# Designing a minibinder against Helicobacter phosphoribosylglycinamide formyltransferase

An arginine on a surface helix marks this site on Helicobacter phosphoribosylglycinamide formyltransferase, offering both a charged tip and a long aliphatic stem. Variants of a 91-residue helical minibinder were compared against this target. Nothing was measured: all structures and binding outcomes here were computed.

Target sequence: MGQTINVVILASGNGTNMENLVLSLHNKTITQAMRQNGVNLTKNSTTKDKAPLQTSPNAFIINSETIQDSMLAKDPLINVLSIVSDNKDAHALHRAKRLGLPTQIIDSTDKSRQEFDKALLLYLTSLEREYGLNCILLAGFMRILGAEFLERLKHIRILNIHPSFLPLHKGLNGIEKSYADSNDFGGVSVHFVTKELDSGMIILQEKIQKIPNESLEDFTQRVHDVEYRLYPQAFLKAFAQGIHNV

Starting binder: HFNAKPYVDFLFAPPDVKSPEYIRRFFESFSEFLESFAKFLPEYERRRAETGDEGNLTEEQRKERREDERDLELNFLLLEYYSDRLAKIQQ

The predicted pose of the binder on its target:
């Protein structure tokens, strides 16, 4: 019958990207989500197709010839199975409950990294067996996932969003470092997760032009606004075009 | 078909490893898991023997093989997690 893309979102903090992903993607078919998130389809053309490439300044355009045929024909439903937090006090958990989503706490304060990874692996593997699991979205998730964890889940897409124009400013404080550096831009990057921090294949990224005399707080909000648009678009690109972690 | 949910639900509830009531429930849960795993393993071995491993499996047989392998992995993950919890109870 209908096919489903089952997703889990991991969050450690305030949960604004998690909440945005749910509102943008959850309980929508791929084509519904594309329309609602400004992902437009055009025909590929070797003769310079006249399709409207720019219907909105923030629209993202996919060449329909790069889309897997089964994806559009089946038009699967996107389903967020669970919101997982390593922090029992994360505001993300409150947001998830208001959104009516299942939550799971895997508290990290009394666990080594290896113990945390095992608990997370057990939980995710159990969800995969019961429902299927196609994607894990890191949304303000502050723990580094170990190499063995990533190897055991290499058949599942794992995405992260980073608030810089990668490879600039990997690691912590990407927004602050972008703001303070000598470039006239910051950015946002969505990428696959690998064992190398902030180093996986880029799915989608965008430069953010700095504004003279802009405060860090205002710059930060503009970065978040791009994150809210870009993360759903990158998810949709990855699934529509069959892009996999390499 | 192996159903991990009751074991995962127990293990992921907040533990109270000093409580006699918790310790009793832990051993009840662990005992049920071990009984389940003991029943699963011979059936897994029988199914694997019946289909062989020669690369001429149908797509449906390959799917079933992958599901069996995931169930086996899940049983070992559960076993390890129960063992870790037991060690904490013993401290």
């Amino acid at each position: 019958m209908g096919q489903t893309i089952n997703v889990v979102i991991l969050a450690s903090g305030n949960g604004t990207n998690m909440e945005n992903l749910v509102l943008s993607l959850h309980n929508k078919t791929i084509t519904q989500a594309m329309r609602q998130n400004g992902v437009n389809l055009t025909k590929n053309s070797t003769t310079k197709d006249k399709a409207p490439l720019q219907t909105s300044p923030n629209a993202f355009i996919i060449n329909s010839e790069t889309i897997q045929d089964s994806m559009l024909a089946k038009d699967p439903l996107i389903n967020v199975l669970s919101i997982v937090s390593d922090n029992k006090d994360a505001h993300a958990l409150h947001r998830a409950k208001r959104l009516g989503l299942p939550t799971q706490i895997i508290d990290s304060t009394d666990k080594s990294r290896q113990e945390f990874d095992k608990a997370l692996l057990l939980y995710l593997t159990s969800l995969e067996r019961e429902y299927g699991l196609n994607c894990i979205l890191l949304a303000g998730f502050m723990r580094i996932l170990g190499a063995e964890f990533l190897e055991r889940l290499k058949h599942i897409r794992i995405l992260n969003i980073h608030p810089s124009f990668l490879p600039l400013h990997k690691g912590l404080n990407g927004i602050e470092k972008s703001y303070a550096d000598s470039n006239d831009f910051g950015g946002v990057s969505v990428h696959f997760v690998t064992k190398e921090l902030d180093s996986g294949m880029i799915i989608l990224q965008e430069k953010i032009q700095k504004i003279p005399n802009e405060s860090l707080e205002d710059f930060t909000q503009r970065v978040h606004d791009v994150e809210y648009r870009l993360y759903p678009q990158a998810f949709l690109k990855a699934f529509a075009q069959g892009i996999h972690n390499v | 078909h192996f159903n991990a949910k009751p074991y995962v639900d127990f293990l992921f509830a907040p533990p109270d490893v000093k409580s006699p009531e918790y310790i009793r429930r832990f051993f009840e849960s662990f005992s049920e898991f071990l009984e389940s795993f003991a029943k699963f393993l011979p059936e897994y071995e029988r199914r694997r023997a019946e289909t062989g491993d020669e690369g001429n499996l149908t797509e449906e047989q390959r799917k079933e093989r992958r599901e069996d392998e995931r169930d086996l992995e899940l049983n070992f993950l559960l076993l390890e997690y129960y063992s870790d919890r037991l060690a904490k109870i013993q401290q």

The starting design, which served as the first lead, laid its third helix along the target from Lys118 to Arg129, while its first helix contributed Val8 and Phe12. Below, residues numbered above 100 belong to the target and the rest to the binder.

## F12N

Applied to the starting binder, F12N was predicted to be highly detrimental to binding. Phe12 had rested against the target's Gln104, Ile106, Ala119, Leu122 and Tyr123, whereas asparagine only grazed Ile106, Lys111 and Ala119. A small polar amide probably covered this largely nonpolar patch poorly, and a new salt bridge from Lys88 to Glu115 did not compensate.

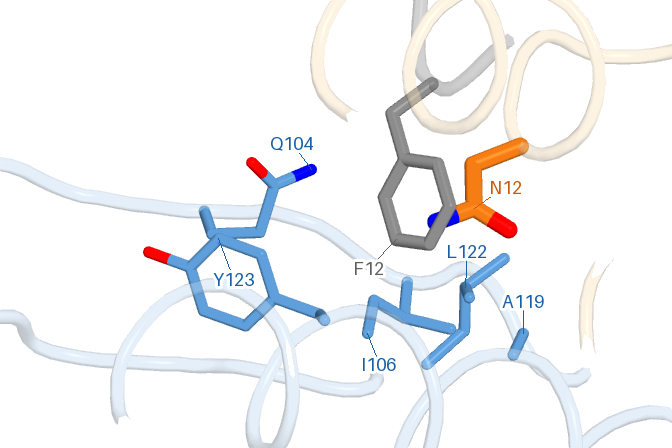
F12N beside target Gln104, Ile106, Ala119, Leu122 and Tyr123, with the old side chain gray, the new one orange and the target's residues blue. In every panel, a dashed line is a polar contact in that particular model; the text counts only contacts that most of the models share.

## R70N/D71W

Against the current lead, R70N/D71W lost on predicted affinity. In helix 3, Arg70 had formed a salt bridge with the target's Glu128, and Asp71 another with Arg129. Asn70 made no lasting contact, while Trp71 lay against Arg129 without pairing its charge. Losing both bridges was the likely cost.

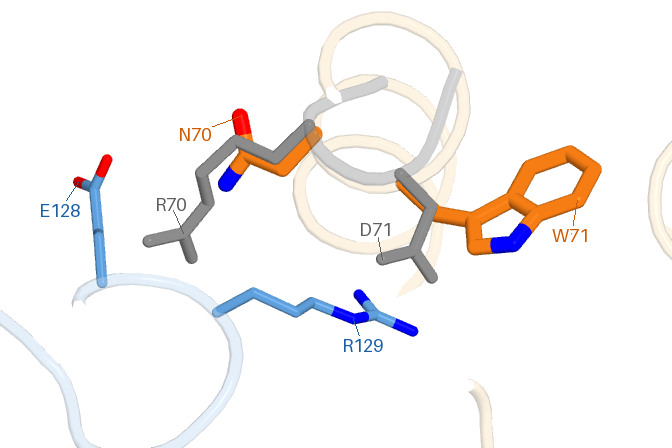
R70N/D71W with target Glu128 and Arg129.

## D71Y/E73R

Introducing D71Y/E73R gave much looser predicted binding. The binder's Asp71 and Glu73 had paired with Arg129 and Arg152, and the variant could no longer be placed reliably on the target. Removing two acids and adding a positive charge near these arginines plausibly spoiled the electrostatic match.

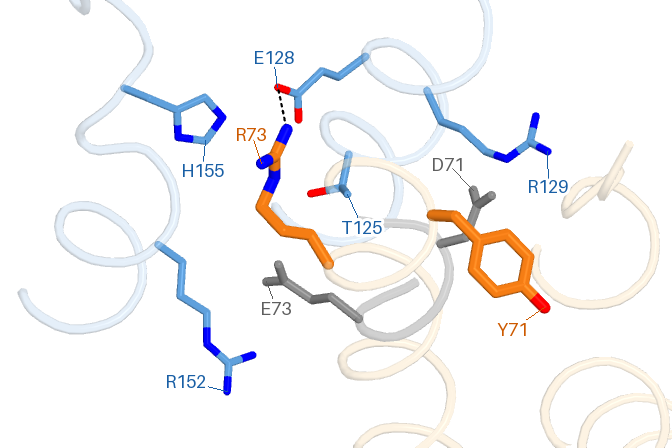
D71Y/E73R with target Thr125, Glu128, Arg129, Arg152 and His155.

## F12W

F12W was predicted to harm binding severely. Where phenylalanine had fitted among the target's Ile106, Ala119, Leu122 and Tyr123, tryptophan yielded no dependable binding arrangement. Its larger ring system may have been too bulky for the patch, despite being hydrophobic.

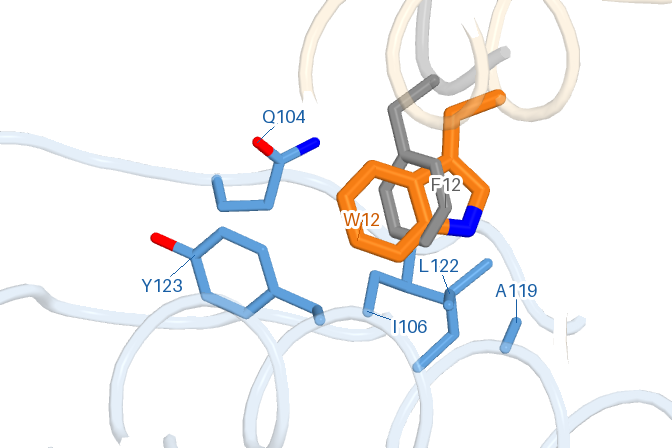
F12W with target Gln104, Ile106, Ala119, Leu122 and Tyr123.

## K5G/T51D

The K5G/T51D variant trailed the current lead on computed affinity. Lys5 had only brushed the target's Glu130, Gly5 held no contact, and position 51 in helix 2 engaged the target in neither form. The contacts explained little, though glycine may have destabilized helix 1.

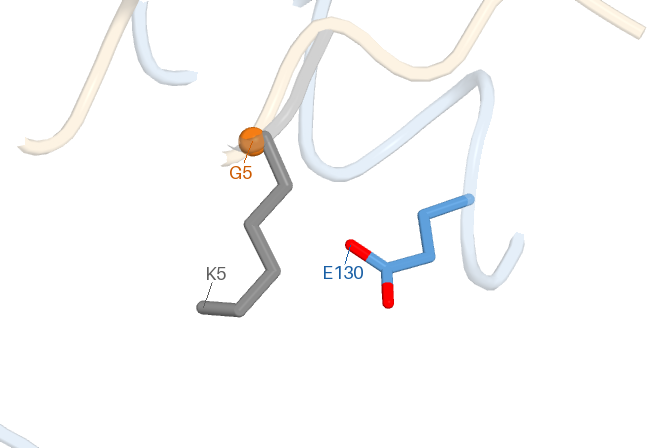
K5G with target Glu130.

## F12L/R70K

With F12L/R70K, modelled binding tightened, and this variant became the current lead. Leu12 kept only Ala119 and Tyr123 among phenylalanine's target partners. Lys70 preserved the bridge to Glu128 and leaned on Arg129. Elsewhere, the binder's Tyr81 reached Lys118 and its Lys88 paired with Glu115. A smaller hydrophobe may have let helix 3 settle better, but neither change was tested alone.

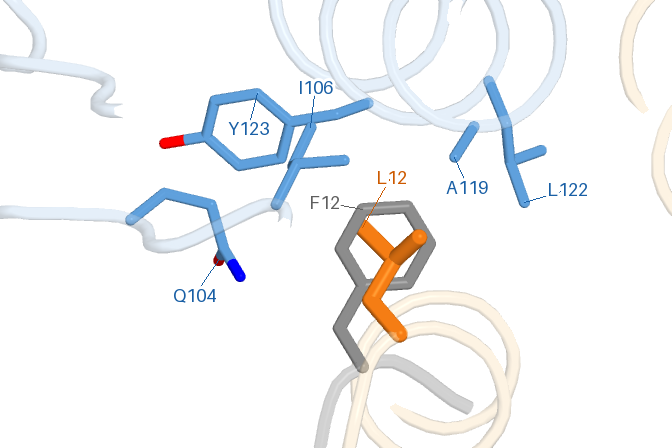
F12L with target Gln104, Ile106, Ala119, Leu122 and Tyr123.

## L12F/E73Q

Applied to the new lead, L12F/E73Q was predicted to be detrimental. Phe12 regained its broad footprint, but Gln73 gave up the salt bridge to the target's Arg152, and Tyr81 lost touch with Lys118. Either change could have been responsible; wider contact at position 12 did not guarantee a better design.

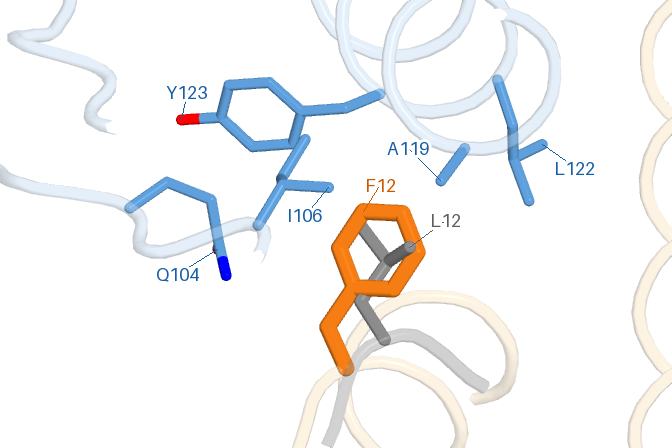
L12F with target Gln104, Ile106, Ala119, Leu122 and Tyr123.

## D71N/L74Y

Against the current lead, D71N/L74Y lost heavily on predicted affinity. Asn71 reduced the bridge with the target's Arg129 to a hydrogen bond. Tyr74 retained leucine's contacts with Thr125, Ser126 and Arg129, adding packing and a backbone hydrogen bond at Leu122. Although the binder's Glu67 now paired with Arg129, Lys70 lost its hold on Glu128 and Arg129. The bulky ring may have displaced its neighbors, compounding the missing charge.

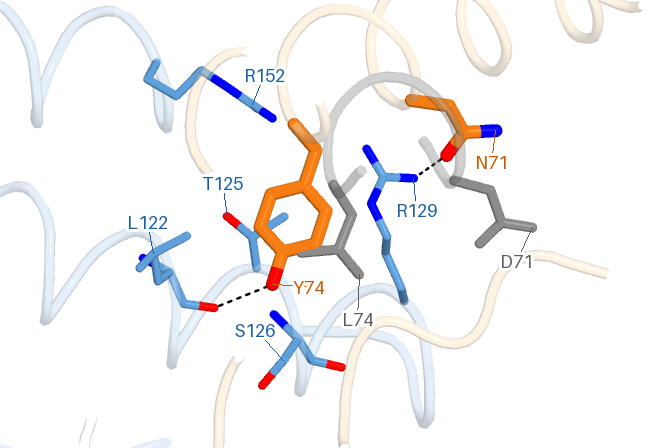
D71N/L74Y with target Leu122, Thr125, Ser126, Arg129 and Arg152.

## E67L

Introducing E67L gave tighter predicted binding, and the change was carried forward. At this helix 3 position, both glutamate and leucine lay against the target's Arg129, so the contacts alone did not explain the gain. Leucine may have covered the arginine's stem without the cost of partly burying a charge.

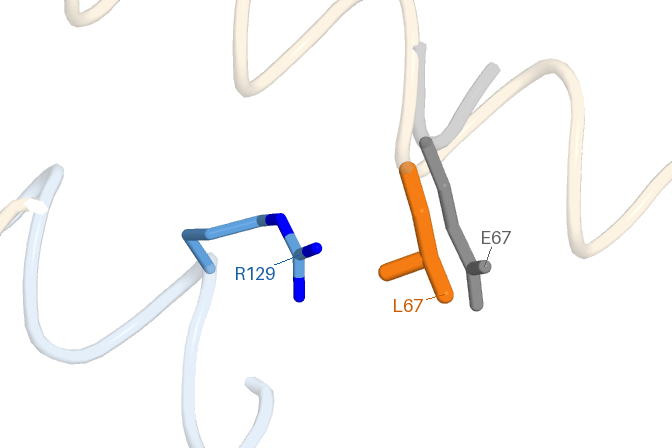
E67L with target Arg129.

## L78F

L78F was predicted to weaken binding. Both side chains met the target's Leu122 from helix 3, but with phenylalanine, the binder's Leu11 replaced Val8 against that leucine. Glu80 also left Lys118 and took over the Arg152 bridge from Glu73. This reshuffling suggested that the ring disturbed a fit that suited leucine.

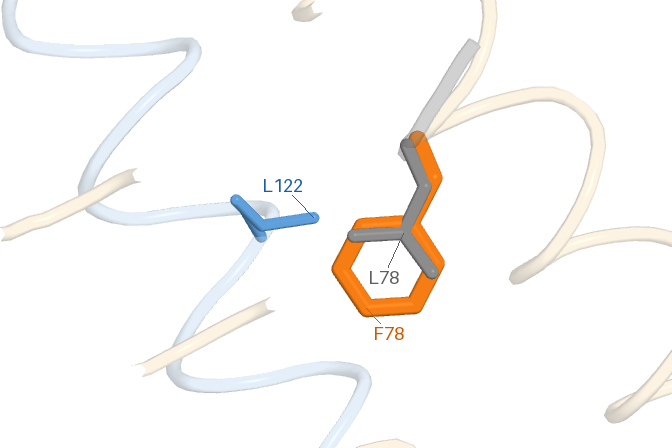
L78F with target Leu122.

## K70Q/D84Q

The K70Q/D84Q variant fell behind the current lead on modelled affinity. Lys70 and Asp84, far apart along helix 3, had formed salt bridges with the target's Glu128 and Lys118. The glutamines touched Arg129 and Lys118, respectively, but neutral amides apparently made poor substitutes, even with a new bridge from Glu80 to Arg152.

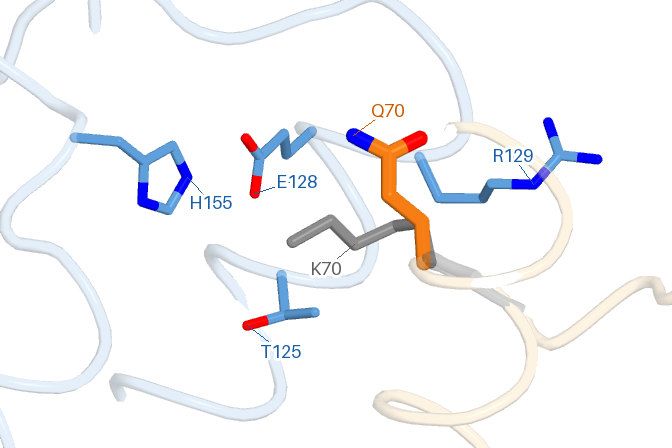
K70Q with target Thr125, Glu128, Arg129 and His155.

## F2E/L77W

With F2E/L77W, computed binding became far looser. Phe2, in the binder's opening loop, had skimmed Arg129, whereas Glu2 found no stable partner. In helix 3, Leu77 had sat on the target's Leu121 and Thr125; tryptophan spread across Lys118, Leu121, Leu122 and Arg152, while Lys70 came off Arg129. Crowding at position 77 was a plausible but unisolated cause.

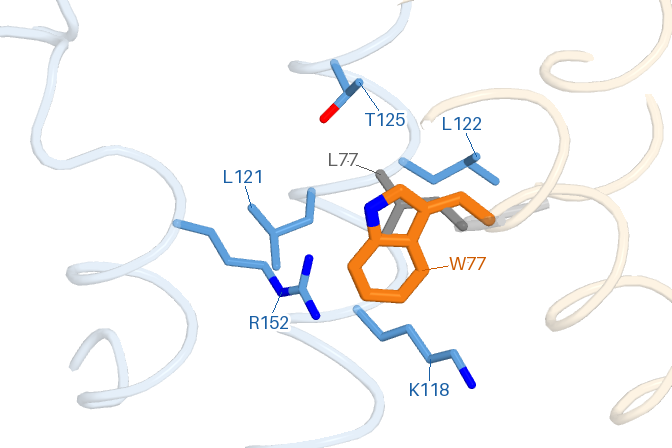
L77W with target Lys118, Leu121, Leu122, Thr125 and Arg152.

## F2D/Y81D

Applied to the current lead, F2D/Y81D was predicted to be very damaging, leaving no trustworthy docked structure. Phe2 had been marginal, but Tyr81 in helix 3 had covered the target's Lys118, Ala119 and Leu122. Placing a short, charged aspartate over that largely nonpolar surface was probably the greater problem.

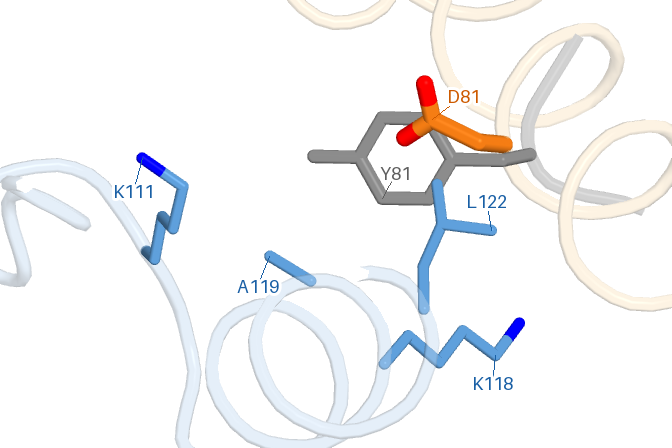
Y81D laid onto the earlier design's pose, with target Lys111, Lys118, Ala119 and Leu122.

## K70L/Y81L

K70L/Y81L won on predicted affinity and became the current lead. Leu70 surrendered the salt bridge but still lay against the target's Glu128 and Arg129, while Leu81 kept tyrosine's contacts with Lys118, Ala119 and Leu122. The binder's Leu77 shifted from Thr125 to Leu122, and Lys88 gained a hydrogen bond to the Asp110 backbone. Compact hydrophobes may have seated the helix better, even though Asp84 drew near the similarly charged Glu115. The credit belonged to the pair.

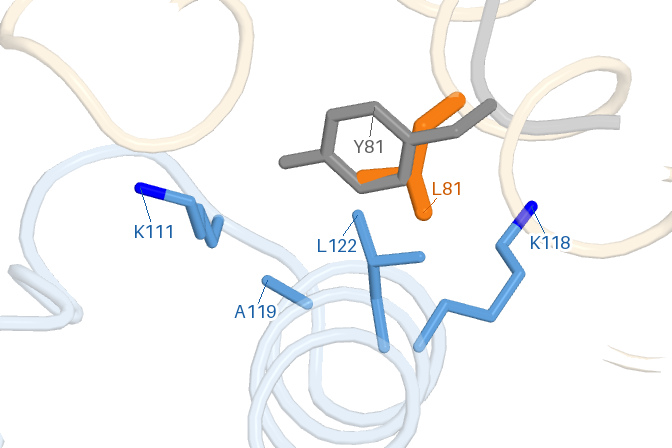
Y81L with target Lys111, Lys118, Ala119 and Leu122.

## R66K/E73N

Introducing R66K/E73N left predicted binding about steady, and the lead was retained. Arg66 in helix 3 had bridged to the target's Glu128 and hydrogen-bonded to His155; lysine did neither. Glu73 by now only grazed Thr125, as did asparagine. The Arg66 contacts thus seemed dispensable, perhaps because water competed for them.

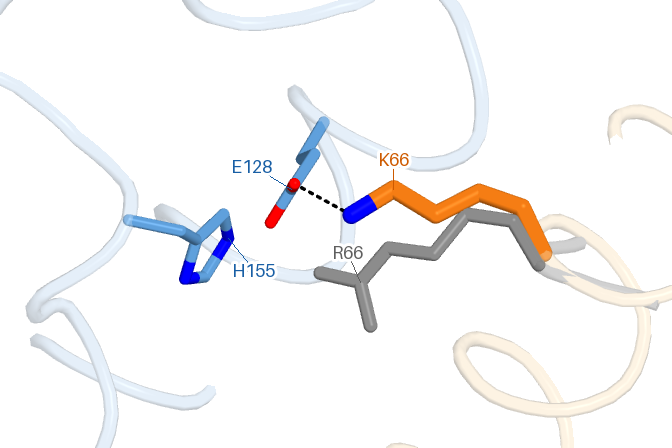
R66K with target Glu128 and His155.

## L74A/K88R

L74A/K88R was predicted to be strongly detrimental. Leu74 had nestled among the target's Thr125, Ser126 and Arg129, whereas alanine made only faint contact with Leu122. Near the end of helix 3, Arg88 kept the hydrogen bond to Asp110 but lost the bridge to Glu115. The space left at position 74 was the likelier cause, though both changes may have contributed.

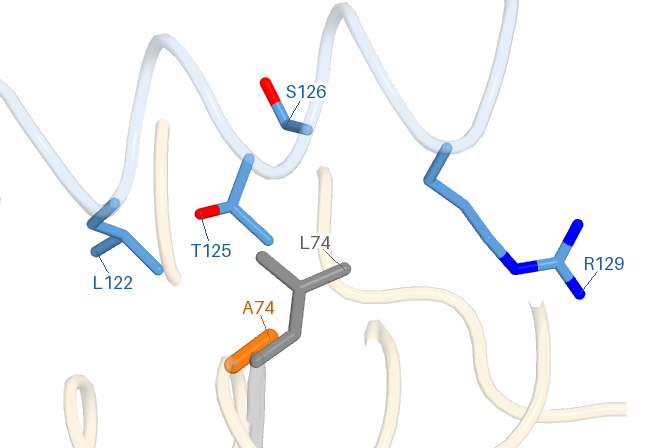
L74A with target Leu122, Thr125, Ser126 and Arg129.

## L77K/L81V

Against the current lead, L77K/L81V roughly tied on predicted affinity and was not kept. Lys77 preserved leucine's contacts with the target's Leu121 and Leu122 and added Thr125, although its charge sat near Arg152. Val81 held Lys118 and Leu122 but lost Ala119. Lysine's flexible stem and the smaller valine apparently supplied enough nonpolar surface.

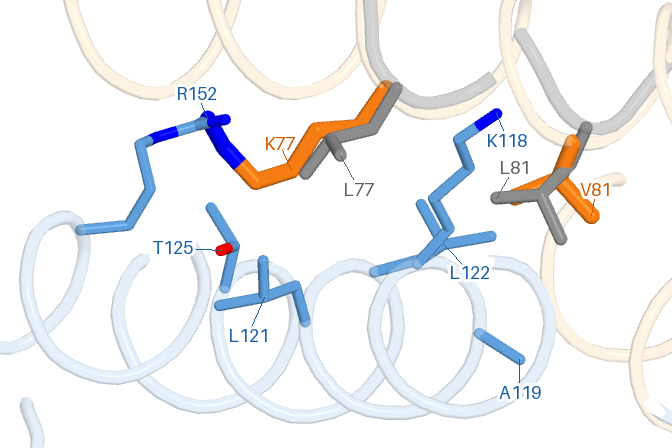
L77K/L81V with target Lys118, Ala119, Leu121, Leu122, Thr125 and Arg152.

## L70K/Q90L

With L70K/Q90L, modelled binding held about level, and the lead stayed unchanged. Lys70 kept leucine's contacts, restored the bridge to the target's Glu128 and added Thr125. Position 90, at the binder's far end, had no persistent contact before or after. Lysine and leucine therefore appeared similarly suited to position 70.

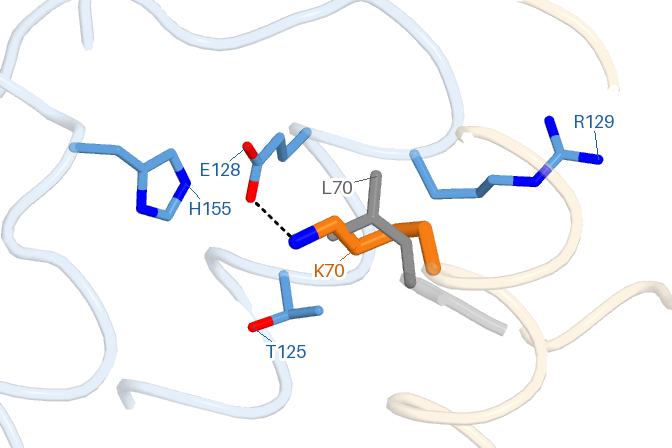
L70K with target Thr125, Glu128, Arg129 and His155.

## F12L/E67L/R70L/Y81L and what the target wants

The best design was the lead established by K70L/Y81L. It differed from the start by F12L/E67L/R70L/Y81L and was predicted to bind far better, with a confidently modelled interface.

Final binder: HFNAKPYVDFLLAPPDVKSPEYIRRFFESFSEFLESFAKFLPEYERRRAETGDEGNLTEEQRKERRLDELDLELNFLLLELYSDRLAKIQQ

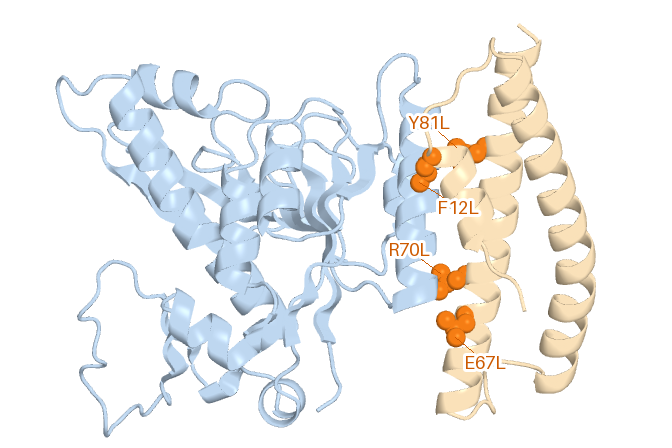
The whole final complex, with the target pale blue, the binder pale orange and the side chains that differ from the start as orange spheres.

The predictions favored a strip of medium-sized aliphatic side chains along the target helix. Binder Leu12 covered Ala119 and Tyr123; Val8, Leu77, Leu78 and Leu81 surrounded Leu122; and Leu67, Leu70 and Leu74 lined Arg129. Lysine appeared acceptable at position 70, as did lysine at 77 together with valine at 81.

Around that strip, the favored design paired binder Asp71 with Arg129, Asp84 with Lys118 and Lys88 with Glu115. Every variant replacing one of these binder residues fared worse, though always alongside another change, whereas the Arg66 bridge seemed optional.

The predictions disfavored asparagine or tryptophan at position 12 and phenylalanine at 78. With the less direct evidence of paired changes, they also argued against alanine or tyrosine at 74, tryptophan at 77, aspartate at 81 and glycine at 5. Overall, they favored leucine-sized packing in the middle of the interface and complementary charges at its edges.